# Nanobody substitutions against a putative pre-16S rRNA nuclease

The target is a putative pre-16S rRNA nuclease from Bacillota.

Target sequence: MKAMGLDIGSVTIGVALSDALKMIANAYTVIRYQTEGDEVIQQIVDIIVENEVDEIVIGMPYHMNKDESEGCLRSKRFKEAIEKKIKVKISFMDERLSTVSAQKSLIDFDLSRKKRKKIVDKIAATIILQNYLDARK

Starting nanobody, numbered sequentially like the target: QVQLVQSGGGLVQAGGSLRLSCAASVRLSSLLSIGWYRQAPGKQRELVADIISYDEELYADSGKGRFTISRDNAKNTVYLQMNRLKPEDTAVYYCHALWLLGGFHSAWGQGTQVTVSS

Here is the predicted structure of the unmutated complex.
Amino acid sequence: MKAMGLDIGSVTIGVALSDALKMIANAYTVIRYQTEGDEVIQQIVDIIVENEVDEIVIGMPYHMNKDESEGCLRSKRFKEAIEKKIKVKISFMDERLSTVSAQKSLIDFDLSRKKRKKIVDKIAATIILQNYLDARK
Amino acid sequence: QVQLVQSGGGLVQAGGSLRLSCAASVRLSSLLSIGWYRQAPGKQRELVADIISYDEELYADSGKGRFTISRDNAKNTVYLQMNRLKPEDTAVYYCHALWLLGGFHSAWGQGTQVTVSS
Repeated sequence: MKAMGLDIGSVTIGVALSDALKMIANAYTVIRYQTEGDEVIQQIVDIIVENEVDEIVIGMPYHMNKDESEGCLRSKRFKEAIEKKIKVKISFMDERLSTVSAQKSLIDFDLSRKKRKKIVDKIAATIILQNYLDARK
Repeated sequence: QVQLVQSGGGLVQAGGSLRLSCAASVRLSSLLSIGWYRQAPGKQRELVADIISYDEELYADSGKGRFTISRDNAKNTVYLQMNRLKPEDTAVYYCHALWLLGGFHSAWGQGTQVTVSS
């Protein structure tokens, strides 16, 4: 059984999956959507079933002052919608510091600022999932 | 360890074309990015073109409209098609890959000389 990480944006959802031993997170896909609704929730559920996922971590994009953003409210809505369709454990994880840490790590690779941002944006779900897996070790 | 083996390159007249190849020792889907940098004598290494995970392509302005990055997933190989070459494109071209396994890791290909004569 695998773990899934979700980075839920306003128009895209980053998806990461773990290995079967839940040790290493990898980027899986990006779901693009226009409106919150059954269609996008069903796409997430299809990935859960197809990959035998039994737990999910969803990123909480708090403001740096710890206030909840619209993204945090969106993450809570998606959790509730997924739970209505399938029985799976869903946890939240604060993502504020993990993306900053990823940016710092990439500076040593002599990459442009534009490339670093694109990489971090693409792997946010992976970073969230990896931090979740590491925290339970 | 990811290994990158480059081929292609050489001497070409201005206005000509070349295709560079870079074969990876792993599936391309396991990489966060794979692409091409170049370094001309006395200059810093610069991005030429890149494929970032989920198919996003990134091009430097210097080759935009003339260079095309592509991939063959079955062969774990990326290509740089360079058209309408100019003497200022003369450089050593390096394949570069980035991946995430615990932390960030990268590898460089061995380098391929491209020389564009006037």

None of these binders has been made or assayed, so every structure and effect on binding is a computed prediction.

## Trial 1: D50N/Y54K

Substituting D50N/Y54K in CDR2 is expected to hurt binding severely. In the starting design, D50 lies against the target's K115 and forms a salt bridge with it, while Y54 has no stable partner. The variant cannot be placed reliably, so its contacts are unknown. Removing a negative charge and adding a positive one plausibly suits this lysine-rich helix poorly, though the two effects cannot be separated.

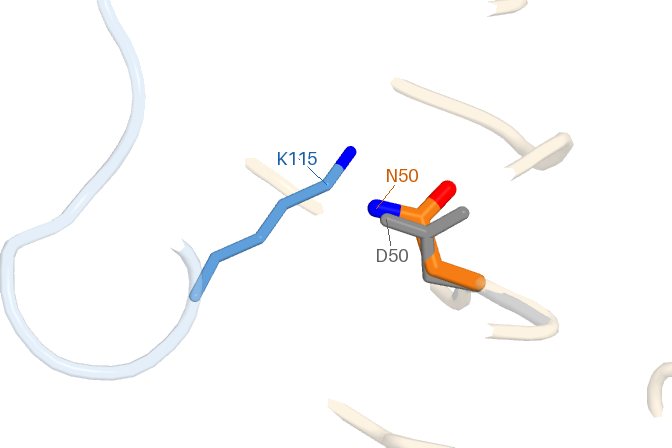
D50N near the target's K115, with the variant overlaid on the earlier pose, the old side chain in gray, the new in orange and target residues in blue. In every panel, a dashed line is a polar contact in that particular model; the text counts only contacts that most of the models share.

## Trial 2: H96E/F104Y

The CDR3 pair H96E/F104Y is also expected to hurt badly. Originally, H96 only grazes the target's L111 and K115, whereas F104 nestles among A102, S105, L106, F109 and I123. No dependable binding pose emerges for the variant. A tyrosine hydroxyl may be costly to bury in this largely nonpolar patch, but the new glutamate could also be responsible.

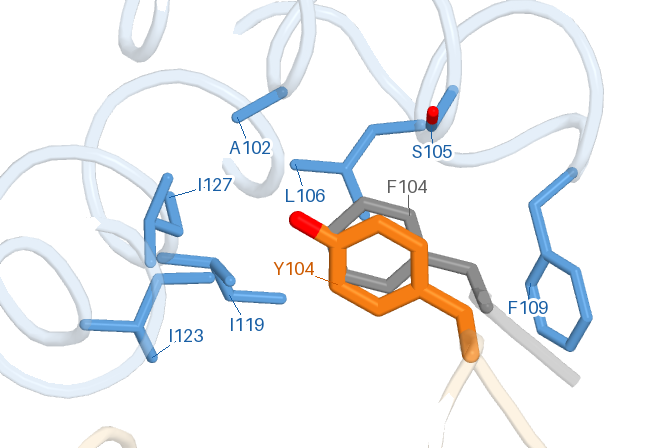
F104Y with the target's A102, S105, L106, F109, I119, I123 and I127.

## Trial 3: I52Q

On its own, I52Q in CDR2 is expected to hurt. The isoleucine rests on the target's K118 and I119, and with glutamine the binder's position becomes uncertain. A branched hydrocarbon probably suits I119 and the aliphatic stem of K118 better than a flexible polar amide does. The starting design remains the best so far.

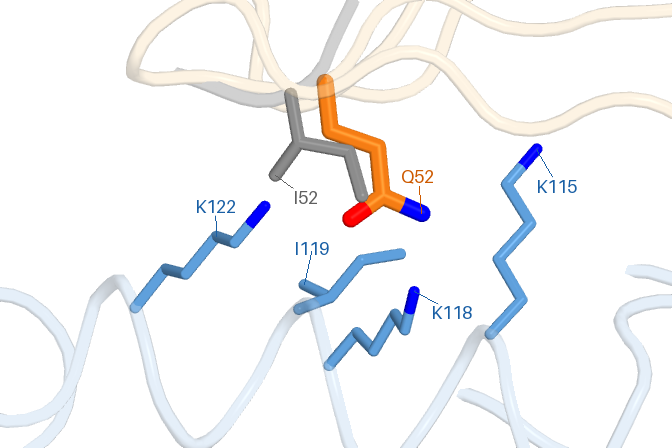
I52Q beside the target's K115, K118, I119 and K122.

## Trial 4: L32F/S106N

Combining L32F in CDR1 with S106N in CDR3 is expected to hurt as well. Before the change, L32 sits against the target's I119 and I123, and S106 against F109. Afterwards, the predicted arrangement is too uncertain to interpret. Phenylalanine may crowd a space that fits leucine, or asparagine may be a poor neighbor for the aromatic ring.

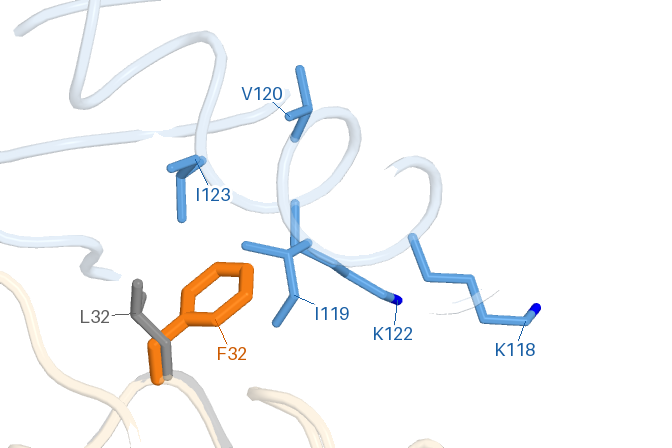
L32F, overlaid on the earlier pose, with the target's K118, I119, V120, K122 and I123.

## Trial 5: E56D/L100F

E56D/L100F is expected to help, and the variant becomes the best design so far. In CDR3, L100 touched only the target's T126, but F100 spreads across I123, T126, I127 and Q130. In CDR2, D56 retains the salt bridges that E56 made with K118 and K122, while giving up the packing on K118. Elsewhere, the binder's I52 reaches K122, and F104 gains I119 but loses S105. The aromatic ring's broader coverage of the helix is the likelier source of the gain, although this trial does not isolate it.

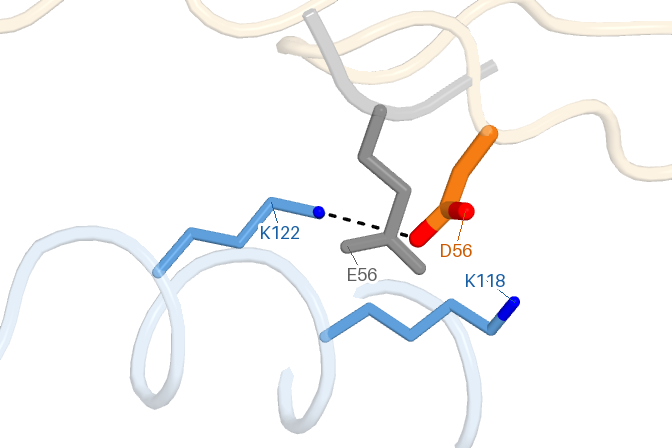
E56D with the target's K118 and K122.

## Trial 6: L58V

Shortening a CDR2 side chain with L58V is expected to make little difference. Leucine lies along the target's K114, K115 and K118, while valine merely brushes K118. The binder also loses the packing of D50 on K115 and of I52 on K122. Contact between position 58 and these lysines therefore seems to contribute little, and the best design so far keeps L58.

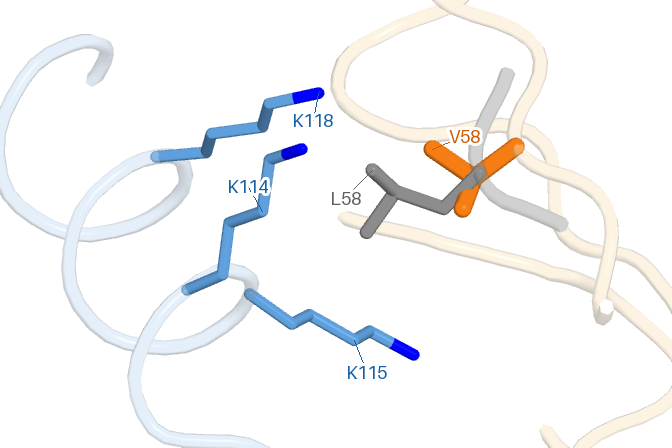
L58V near the target's K114, K115 and K118.

## Trial 7: S106H

The CDR3 substitution S106H is expected to help. Histidine meets the target's F109 just as serine did, but its ring may offer a broader face to the phenylalanine. New contacts also appear nearby, with the binder's L98 reaching L111 and F104 reaching S105 and I127, which suggests that the loop settles more snugly. H106 is carried forward with D56 and F100.

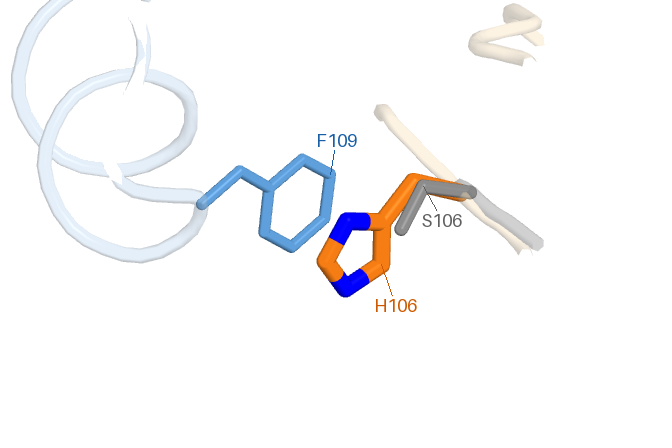
S106H against the target's F109.

## Trial 8: S53N/Y54G

Changing adjacent CDR2 residues with S53N/Y54G is expected to help, and both substitutions join the best design so far. S53 rested on the target's K122; N53 does the same and adds a hydrogen bond to the backbone of K118. Position 54 has no persistent contact as either tyrosine or glycine, and the binder's D50 stops packing on K115 but keeps its salt bridge. The gain could come from the hydrogen bond or from glycine easing the loop's turn.

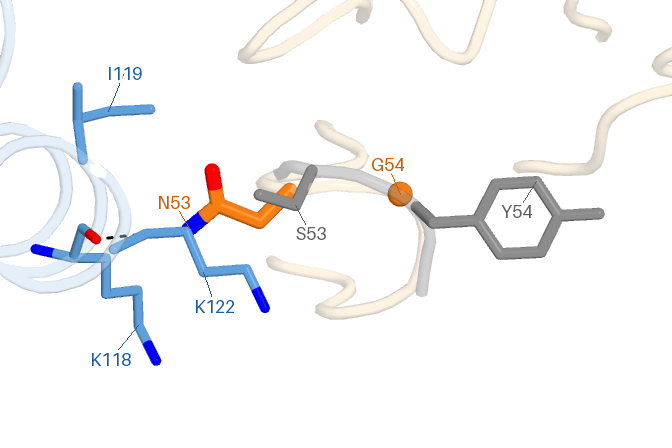
S53N/Y54G with the target's K118, I119 and K122.

## Trial 9: N53G

With N53G, binding is expected to stay about the same. The hydrogen bond to the target's K118 backbone disappears and only a faint contact with K122 remains, while the binder's D50 packs against K115 again. The hydrogen bond thus looks dispensable, and the preceding gain may owe more to loop shape, perhaps through G54. N53 stays in the best design so far.

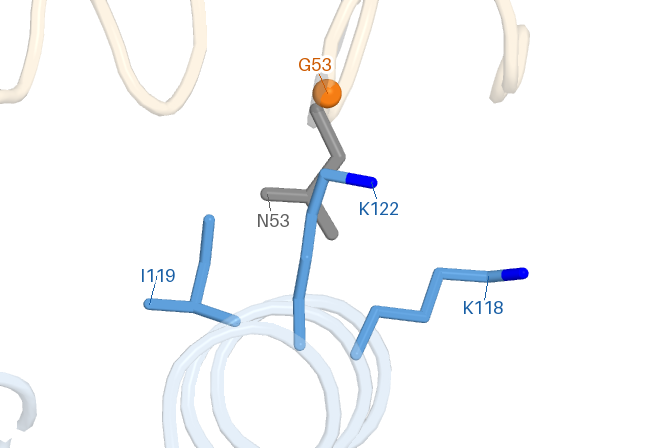
N53G near the target's K118, I119 and K122.

## Trial 10: D50K

Reversing a CDR2 charge with D50K is expected to hurt greatly. The aspartate forms a salt bridge with the target's K115, and the lysine variant has no trustworthy pose. Replacing attraction with repulsion is the natural explanation. It also fits the result for D50N/Y54K, which removed the same carboxylate.

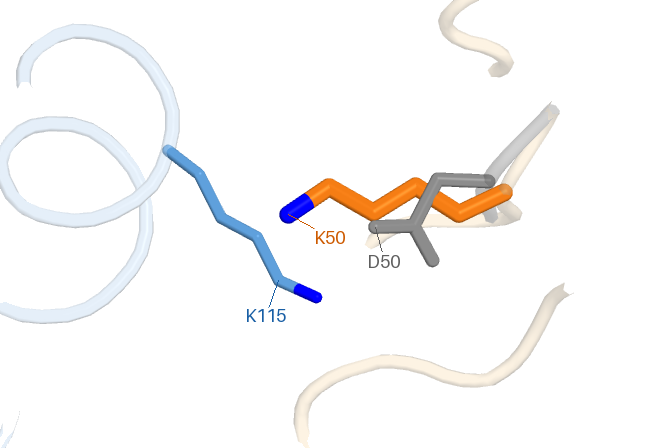
D50K, overlaid on the earlier pose, beside the target's K115.

## Trial 11: F100S

F100S in CDR3 is expected to hurt by a wide margin. Where phenylalanine covers the target's I123, T126, I127 and Q130, serine scarcely reaches T126. Renewed packing of the binder's D50 on K115 does not compensate. This single substitution points to a need for a large nonpolar side chain here, and supports F100 as the useful part of E56D/L100F.

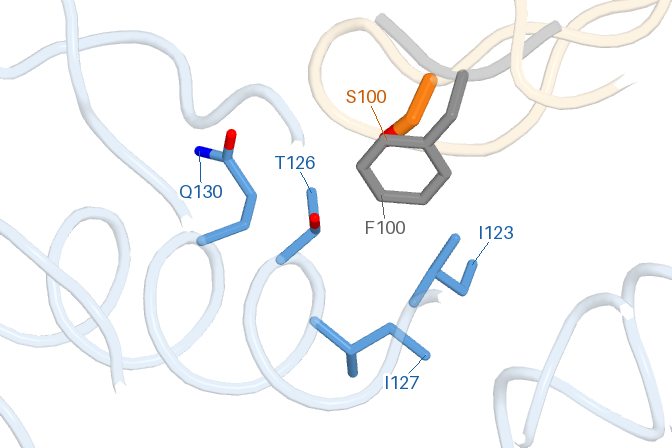
F100S with the target's I123, T126, I127 and Q130.

## Trial 12: F100Y/F104Y

Adding a hydroxyl to each of these CDR3 rings, F100Y/F104Y, is expected to hurt severely. Yet Y100 keeps all the partners of F100, and Y104 still meets the target's A102, S105, L106, F109 and I123, losing I119 and I127. The binder's L98 lets go of L111, while L101 packs on I24 and D50 on K115.

These modest shifts hardly explain so large a penalty. Burying hydroxyls without good hydrogen-bond partners may be the cause. F104Y now appears in two strongly disfavored variants, which casts suspicion on it, although it is accompanied by another substitution in both.

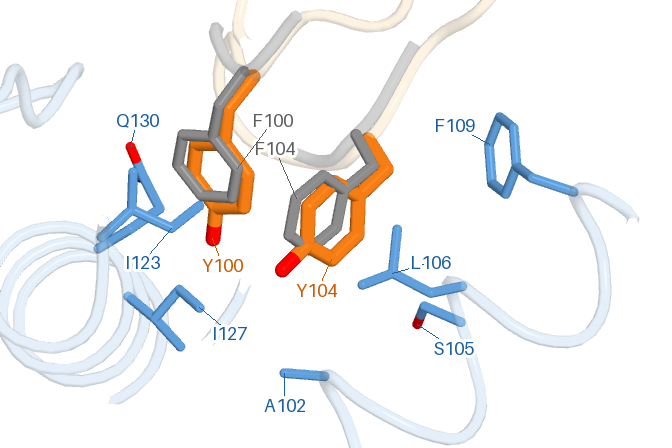
F100Y/F104Y among the target's A102, S105, L106, F109, I123, I127 and Q130.

## Trial 13: D56E/L58N

Little change is expected from D56E/L58N in CDR2. At this stage D56 packs on the target's K118 and forms a salt bridge with it, and E56 does likewise. N58 exchanges leucine's packing on K114 and K118 for a hydrogen bond to K118. Unless the effects cancel, either acid serves at 56 and a polar residue is acceptable at 58. Neither substitution is retained.

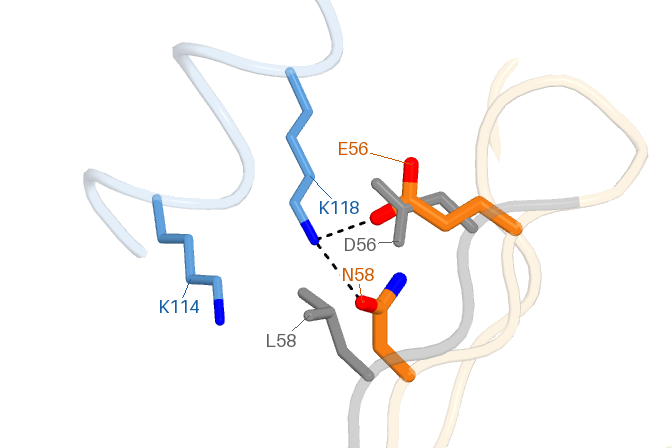
D56E/L58N with the target's K114 and K118.

## Trial 14: G102T/F104L

In CDR3, G102T/F104L is expected to hurt. G102 only skims the target's I24, Q130 and D134, whereas T102 packs on Q130. L104 keeps A102, S105, L106 and I123 but loses phenylalanine's contacts with F109, I119 and I127. In CDR2, the salt bridge to K118 passes from D56 to D55, and I52 gains K122. Leucine probably underfills the patch, though replacing glycine could also strain the loop. The best design so far keeps G102 and F104.

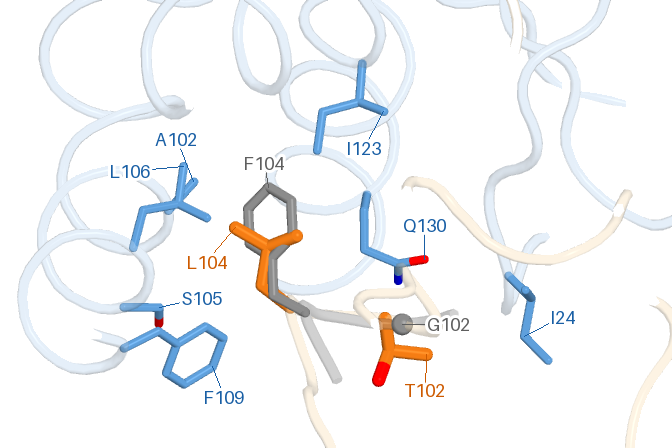
G102T/F104L with the target's I24, A102, S105, L106, F109, I123 and Q130.

## Trial 15: E57L/L58E

Swapping CDR2 neighbors with E57L/L58E is expected to help, and both substitutions are kept. Position 57 has no lasting target contact before or after, and E58 only grazes the target's K114 and K118, on which leucine packed. Direct contacts do not account for the gain. The swap leaves net charge unchanged but may bring a carboxylate nearer the lysines, favoring attraction even without a salt bridge.

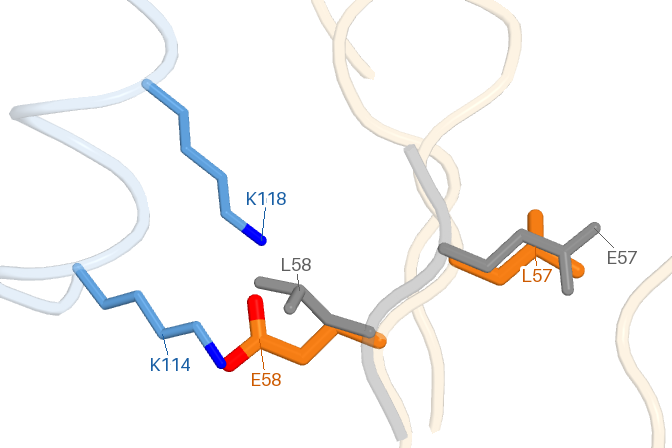
E57L/L58E near the target's K114 and K118.

## The resulting design

The best design overall carries S53N/Y54G/E56D/E57L/L58E/L100F/S106H. It is predicted to bind far better than the starting nanobody, and its interface is modelled with confidence.

Final sequence: QVQLVQSGGGLVQAGGSLRLSCAASVRLSSLLSIGWYRQAPGKQRELVADIINGDDLEYADSGKGRFTISRDNAKNTVYLQMNRLKPEDTAVYYCHALWFLGGFHHAWGQGTQVTVSS

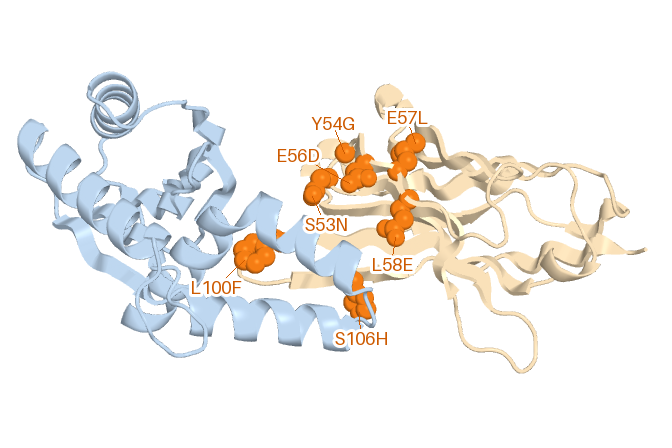
The whole final complex, with the target in pale blue, the binder in pale orange and side chains that differ from the start as orange spheres.

## What the target wants from a binder

The predictions favor nonpolar CDR3 side chains on the target's helical surface. Phenylalanine at binder position 100 covers I123, T126, I127 and Q130, and phenylalanine at 104 fills the patch around L106, F109, I119 and I123. Histidine is preferred to serine at 106, beside F109. Aliphatic residues complete the packing, with the binder's L98 against L106, F109, L111 and I119, L32 against I119 and I123, and I52 against K115, K118 and I119.

Opposite the target's lysines, the predictions favor an acidic CDR2. The binder's D50 pairs with K115, which also hydrogen-bonds to S33 of CDR1, and either aspartate or glutamate at 56 pairs with K118. Positions 53 and 58 are more permissive, although N53 with G54 and L57 with E58 are each favored as pairs.

The clearest choices to avoid, as each is predicted to hurt on its own, are lysine at 50, serine at 100 and glutamine at 52. Tyrosine at 100 or 104, leucine at 104, phenylalanine at 32 and asparagine at 50 also warrant caution, but the evidence against them comes only from paired substitutions.